User: The target is a putative nucleotidyltransferase from Gammaproteobacteria: MSPDVTKHPDIEKISELLAGFPHIRLAALFGSMARGAARPDSDIDVAVQADKELSADERIAITEAIALAFNRPVDLVDLRTVGQPLLDQIVSTAVQVIGTRHQWGDLIYRNIMENEDFVPYQKRILEGRRKAWMSNS

The starting design is a 70-residue minibinder: PLSKAKMAEISAEMGELIKDSPELQSMLAAVYNFVPSSDDPDDSEIFTWLIRAIAKFSGGLEDEAERLLQ

Predicted complex (target, then binder):
């Protein structure tokens, strides 16, 4: 059953709008819209990930495009710079609107690795993988 | 590839292994939400990868996770 996609026609509209920004690779709706609790005048809470951190001009352009298309205020989150606990909330509750399922999996993976409890030896783990790679050559 | 039923079984068994860790439970919950909401055939590979990430983050569950995934 595809219950929530058919109840949110705005998902396809936002997806088509954001396709006009080709550097955006991943996008999701969160907040009241994702929970099904949105009022008609609620903010549109949107998270995006581009090839690099969004500039101020890019944030304005994306925000204005969505706000004009939907006639509603927009709160834009840059996934490249978002911290906890908001990242965990987005991963746990958001509805993906752009990107592959593999890209969404990467976001979940990042949430795991950037948790406050993450292993202090991550730098050493990555170095160990690189050493194993070189020993196979 | 893993079936949806097998992925659900593995998630339940991982949940028991990590039941004393609220942080690991939260991470597993994000994987649960991803798995039940999709019929994508690539879900098996992504699921496997994420279970391994949780096991690695735990610092002690890699062997158990590999056993469950096989």
């Amino acid at each position: 059953m595809s219950p929530d996609v058919t109840k949110h026609p705005d998902i396809e509209k936002i997806s088509e709008l954001l396709a006009g920004f080709p550097h955006i690779r991943l996008a999701a709706l969160f907040g009241s819209m994702a929970r099904g609790a949105a009022r008609p005048d609620s903010d549109i809470d949107v998270a995006v990930q581009a090839d690099k951190e969004l500039s101020a001009d890019e944030r304005i352009a994306i925000t204005e495009a969505i706000a004009l298309a939907f006639n509603r205020p927009v709160d834009l989150v840059d996934l490249r710079t978002v911290g906890q606990p908001l990242l965990d909330q987005i991963v746990s509750t958001a509805v993906q609107v752009i990107g592959t399922r593999h890209q969404w999996g990467d976001l979940i993976y990042r949430n795991i690795m950037e948790n406050e409890d993450f292993v202090p030896y991550q730098k050493r783990i990555l170095e160990g993988r690189r050493k194993a790679w070189m020993s196979n050559s | 590839p893993l079936s949806k039923a097998k992925m659900a079984e593995i998630s339940a068994e991982m949940g028991e292994l990590i039941k004393d860790s609220p942080e690991l439970q939260s991470m597993l919950a994000a994987v649960y939400n991803f798995v039940p909401s999709s019929d994508d055939p690539d879900d098996s590979e992504i699921f496997t990868w994420l279970i391994r990430a949780i096991a690695k983050f735990s610092g002690g569950l890699e062997d158990e996770a590999e056993r469950l995934l096989q």

Where does it sit on the target?

Model: All structures and binding effects here are computed predictions, not measurements. The binder lays helices 2 and 3 across a helical surface of the target. At one end, binder F34, S38, D40, D43 and I46 surround target R101, with D43 forming a salt bridge. Further along, binder M27, W49, L50, A53, I54 and F57 cover a largely hydrophobic stretch around target I108, Y109 and I112.

User: Does F57→K disrupt the binder's association with the target?

Model: No, predicted association is greatly promoted. In helix 3, F57 rests against target I112 and F118. Lysine keeps I112, reaches target M113 and N115, and hydrogen-bonds to their backbones. The aromatic ring may fit poorly here, though the binder also shifts, which blurs the cause. This mutant becomes the current lead.

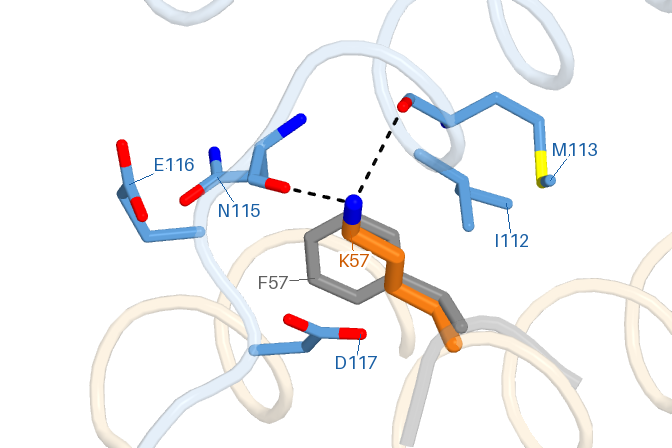
F57→K near target I112, M113 and N115, with the old binder laid onto the new pose, the old side chain gray, the new one orange and target residues blue. Each close-up shows one of several predicted models, with close polar atoms joined by dashes; the text goes by what most predictions agree on, which may be fewer bonds.

User: Is binding lost with A30→I?

Model: No, the prediction is a gain. A30, in helix 2, only grazes target V91, S92 and I108, while isoleucine settles against them. Filling that mostly nonpolar space probably outweighs the loss of binder S26's hydrogen bond to target S92. The replacement is kept.

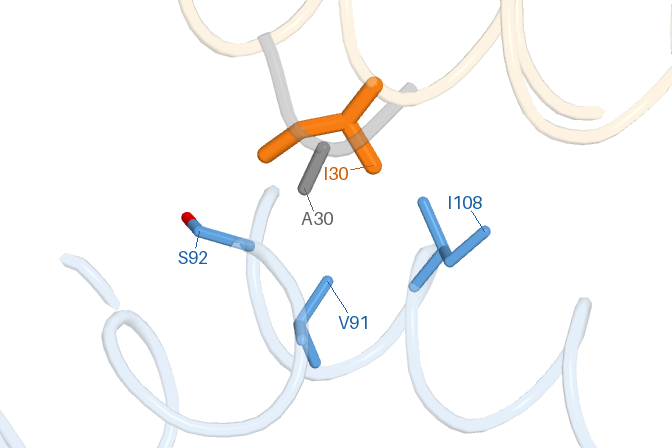
A30→I beside target V91, S92 and I108.

User: Could S58→N boost affinity?

Model: No, predicted binding stays about level. The helix 3 serine just brushes target Q122, and asparagine finds no lasting contact, although the pose moves. The current lead stands.

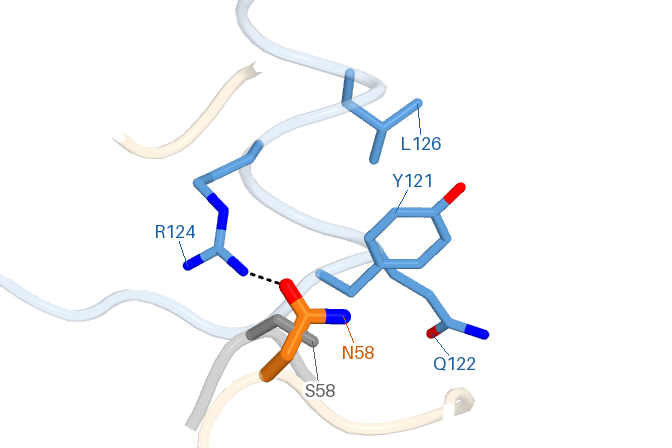
S58→N with target Y121, Q122, R124 and L126.

User: True or false: W49→F would cost the binder some binding.

Model: False; modelled binding is retained. W49, in helix 3, covers target G105, D106 and Y109, whereas phenylalanine meets only Y109. The larger ring's extra reach seems to add little. W49 stays.

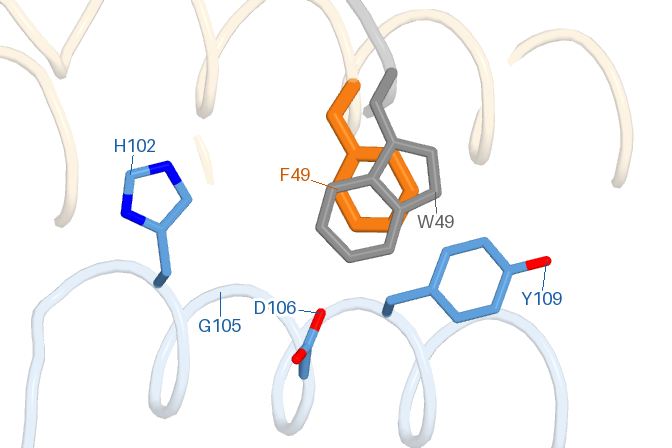
W49→F facing target H102, G105, D106 and Y109.

User: Is the L61→M mutant an upgrade or a downgrade?

Model: Neither; it is predicted to be a sideways move. The loop leucine has no stable partner on the target. Methionine reaches target Y121 without evident benefit and is not kept.

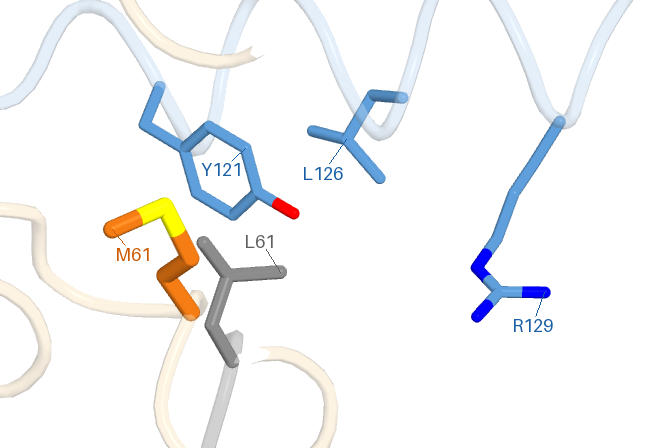
L61→M with target Y121, L126 and R129.

User: Does F34→I disrupt association?

Model: Yes, computed association is weaker. From helix 2, F34 lies against target R101, W104, G105 and I108. Isoleucine preserves the backbone hydrogen bond to R101 but packs against I108 alone. A broad, flat ring probably spans this surface as a shorter, branched side chain cannot. F34 stays.

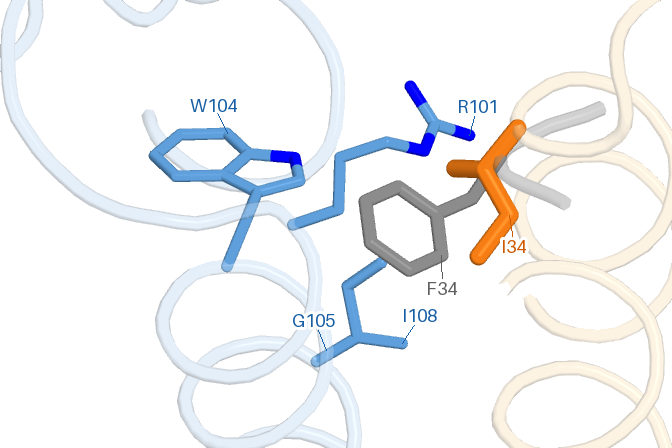
F34→I among target R101, W104, G105 and I108.

User: Is binding lost with E64→Q?

Model: No, it is expected to be preserved. Neither side chain at this helix 4 position steadily touches the target, which may be why removing the charge matters little. The current lead is unchanged.

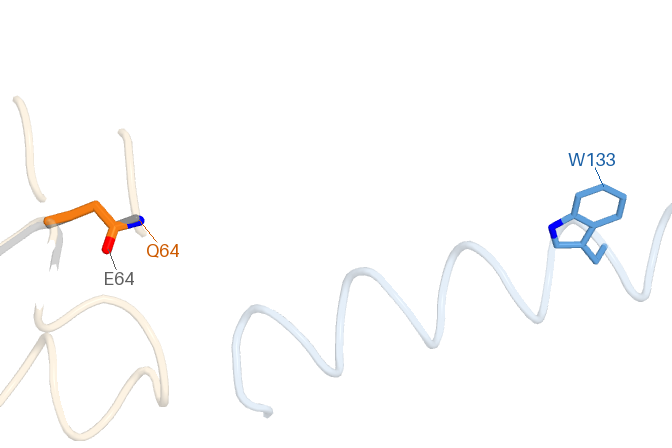
E64→Q with target W133.

User: Could S26→H boost affinity?

Model: Yes, a boost is predicted. In the current lead, S26 of helix 2 has no persistent target contact. Histidine leans on target D88 and hydrogen-bonds to it, and the pose adjusts. Its longer, polar side chain plausibly reaches a carboxylate that serine cannot. H26 joins K57 and I30 in the current lead.

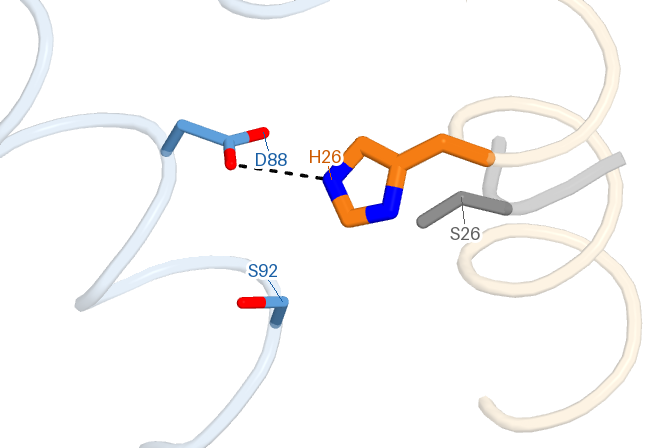
S26→H beside target D88 and S92.

User: True or false: L24→A would cost some binding.

Model: False; predicted binding holds. L24, in helix 2, makes no consistent target contact, while alanine touches target F118, apparently too modestly to matter. The replacement is set aside.

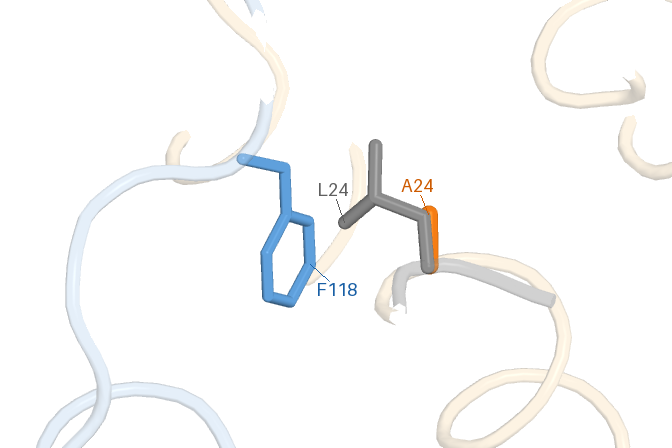
L24→A near target F118.

User: Is S58→G an upgrade or a downgrade?

Model: Neither; modelled binding is about the same. Serine here has no firm contact with the target in the current lead, and glycine makes none either. S58 remains.

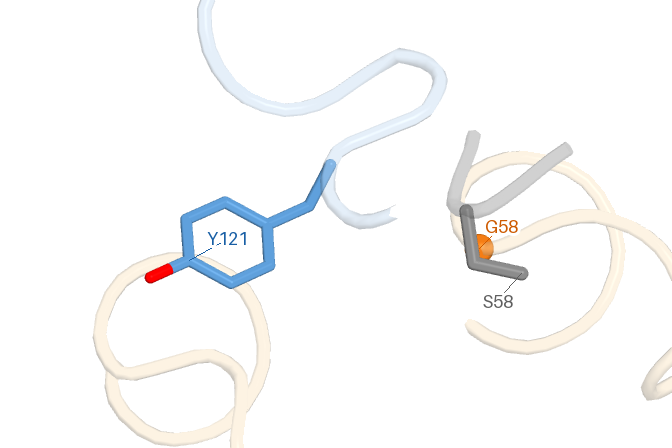
S58→G with target Y121.

User: Does W49→H disrupt association?

Model: No, predicted association is essentially unaffected. Like phenylalanine, histidine gives up target G105 and D106 but holds on to Y109, suggesting that various rings can serve here. The current lead keeps tryptophan.

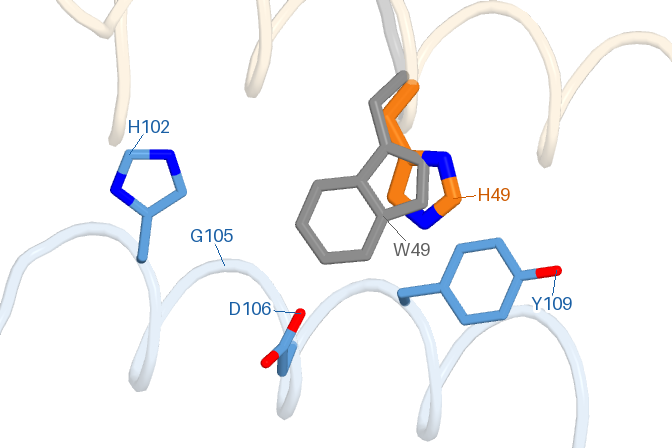
W49→H facing target H102, G105, D106 and Y109.

User: Is binding lost with G59→Y?

Model: No, computed binding is preserved. The loop glycine has no regular target partner, whereas tyrosine hydrogen-bonds to target D117 and lies against it and Q122. Meanwhile binder I30 loses touch with target V91, so the changes may cancel. G59 stays.

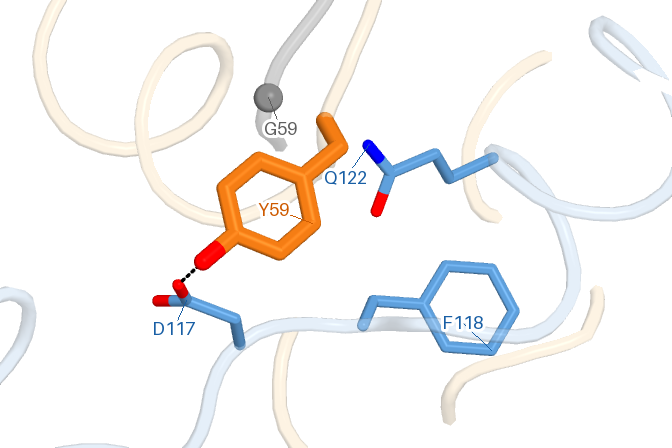
G59→Y near target D117, F118 and Q122.

User: Could P36→M + G60→K boost affinity?

Model: Yes, the pair is predicted to boost binding. Contacts do not explain it, since neither position steadily engages the target before or after. Removing a proline from helix 2 or a flexible glycine from the loop might stabilize the binder, but neither replacement can be credited alone. Both enter the current lead.

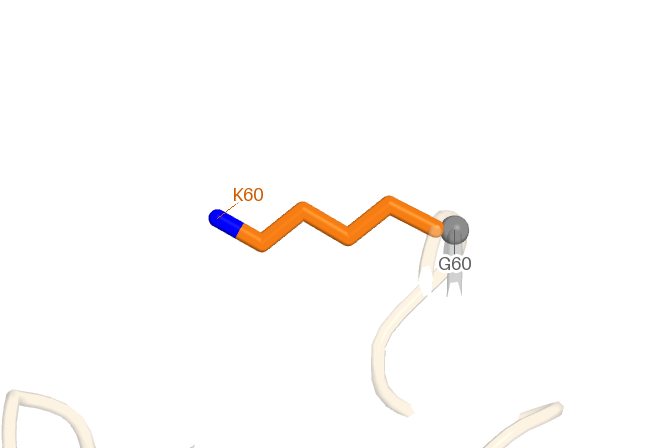
G60→K, with the old binder laid onto the new pose and no target residue close enough to draw.

User: True or false: K57→I would cost some binding.

Model: False; binding is retained in the prediction. Isoleucine still meets target I112 and M113 but lacks lysine's hydrogen bond to the M113 backbone. Elsewhere, binder E45 gains a hydrogen bond to target H102. The positive charge appears dispensable, though K57 stays.

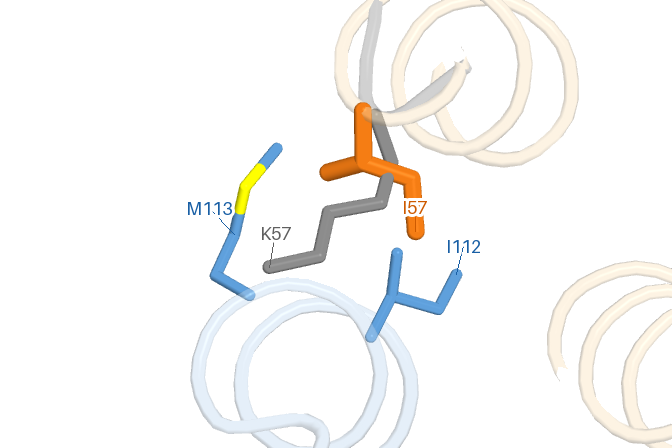
K57→I beside target I112 and M113, with the old binder laid onto the new pose.

User: Is K57→N an upgrade or a downgrade?

Model: Neither; a sideways move is predicted. Asparagine trades lysine's contacts for a hydrogen bond to the backbone of target I112. Binder E45 again bonds to target H102, while binder M27 loses target N111. Since lysine, isoleucine and asparagine fare alike, the earlier large gain may owe more to removing phenylalanine than to any particular new bond. The current lead stands.

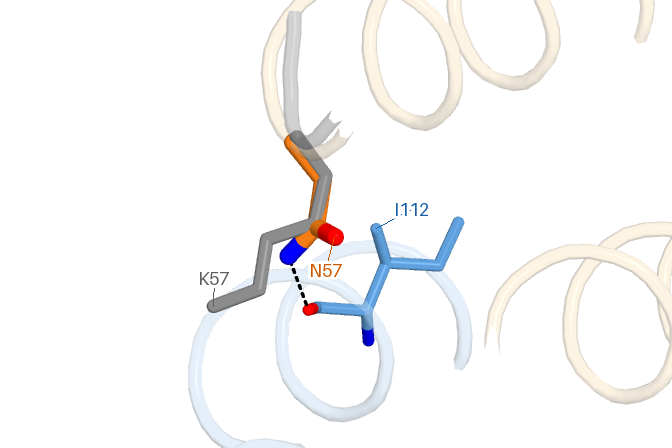
K57→N beside target I112, with the old binder laid onto the new pose.

User: Does I46→G + K57→W disrupt association?

Model: Yes, modelled association weakens. Glycine removes the packing of I46 against target R101 and H102, and may loosen helix 3. Tryptophan leaves target M113, touches I112, F118 and Y121, and hydrogen-bonds to the I112 backbone. Binder D42 and W49 lose target H102 and G105, respectively, while binder F34 and S38 gain packing against G105 and R101. Either replacement could be responsible, and neither is kept.

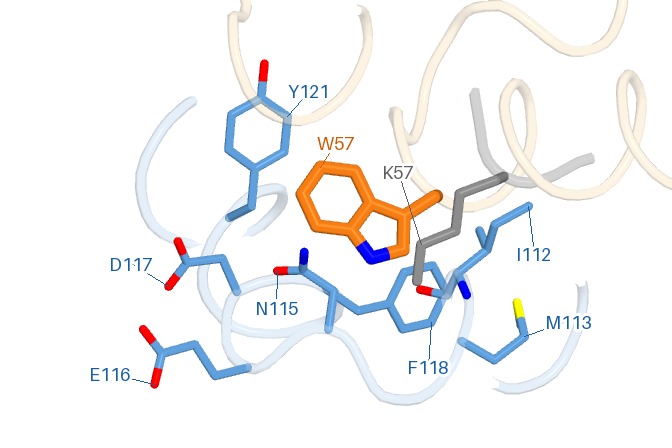
K57→W among target residues including I112, M113, F118 and Y121.

User: Is binding lost with M27→N + I54→R?

Model: Yes, predicted binding declines. M27, in helix 2, spans target N111, I112 and N115, but asparagine reaches only I112. In helix 3, arginine touches I112 just as I54 does. Binder A53 and K57 also lose target I112, and binder K56 loses target M113. Polar and charged groups probably suit this hydrophobic patch poorly, though their separate effects are unknown. The pair is dropped.

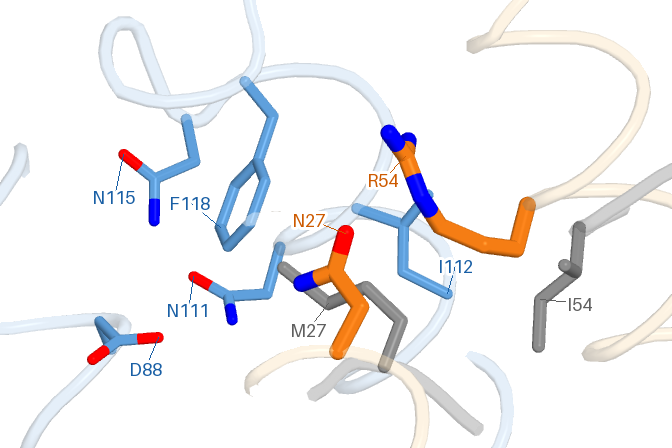
M27→N + I54→R with target D88, N111, I112, N115 and F118.

User: Could S37→E boost affinity?

Model: No, binding is expected to stay level. S37, in helix 2, skims target R101, and glutamate forms no lasting contact despite its complementary charge. Binder D42 gains a hydrogen bond to target H102 without apparent benefit. S37 stays.

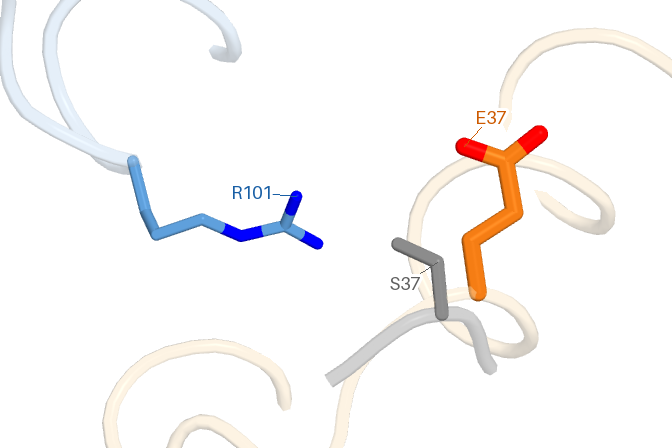
S37→E near target R101.

User: Which design ranks best overall?

Model: The best carries S26→H + A30→I + P36→M + F57→K + G60→K: PLSKAKMAEISAEMGELIKDSPELQHMLAIVYNFVMSSDDPDDSEIFTWLIRAIAKKSGKLEDEAERLLQ

Its predicted binding is far better than that of the starting design, and its interface is modelled with confidence.

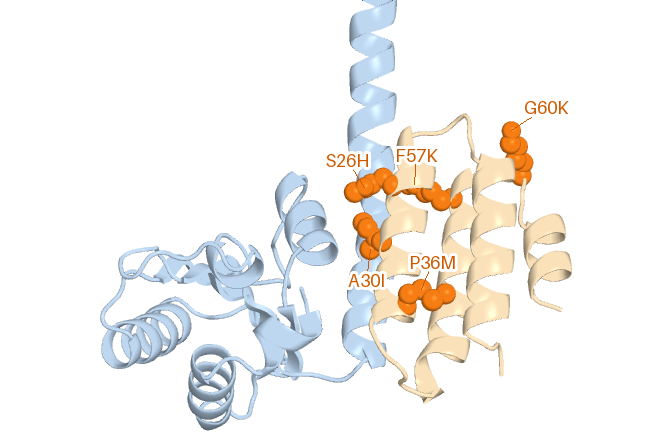
The whole final complex, with the target pale blue, the binder pale orange and side chains that differ from the start as orange spheres.

User: What does this target want from a binder?

Model: The predictions favor a hydrophobic center with polar partners at its edges. On binder helix 2, that means an aromatic F34 against target R101, W104 and I108, a larger nonpolar residue such as I30 against V91 and I108, and a hydrogen-bonding H26 that reaches D88. Binder M27, L50, A53 and I54 cover the target's I108, Y109 and I112 stretch, while binder I46, S38 and the acidic D43 hold target R101, though none of these is varied alone.

Binder position 49 accepts tryptophan, phenylalanine or histidine against target Y109. Position 57 does comparably with lysine, isoleucine or asparagine near target I112, and M36 with K60 is favored as a pair without steady target contact.

The predictions argue against phenylalanine at 57, isoleucine in place of the ring at 34, polar replacements at 27 and 54 together, and glycine at 46 combined with tryptophan at 57. Extra peripheral contacts from binder positions 24, 59 and 61 bring no clear predicted gain.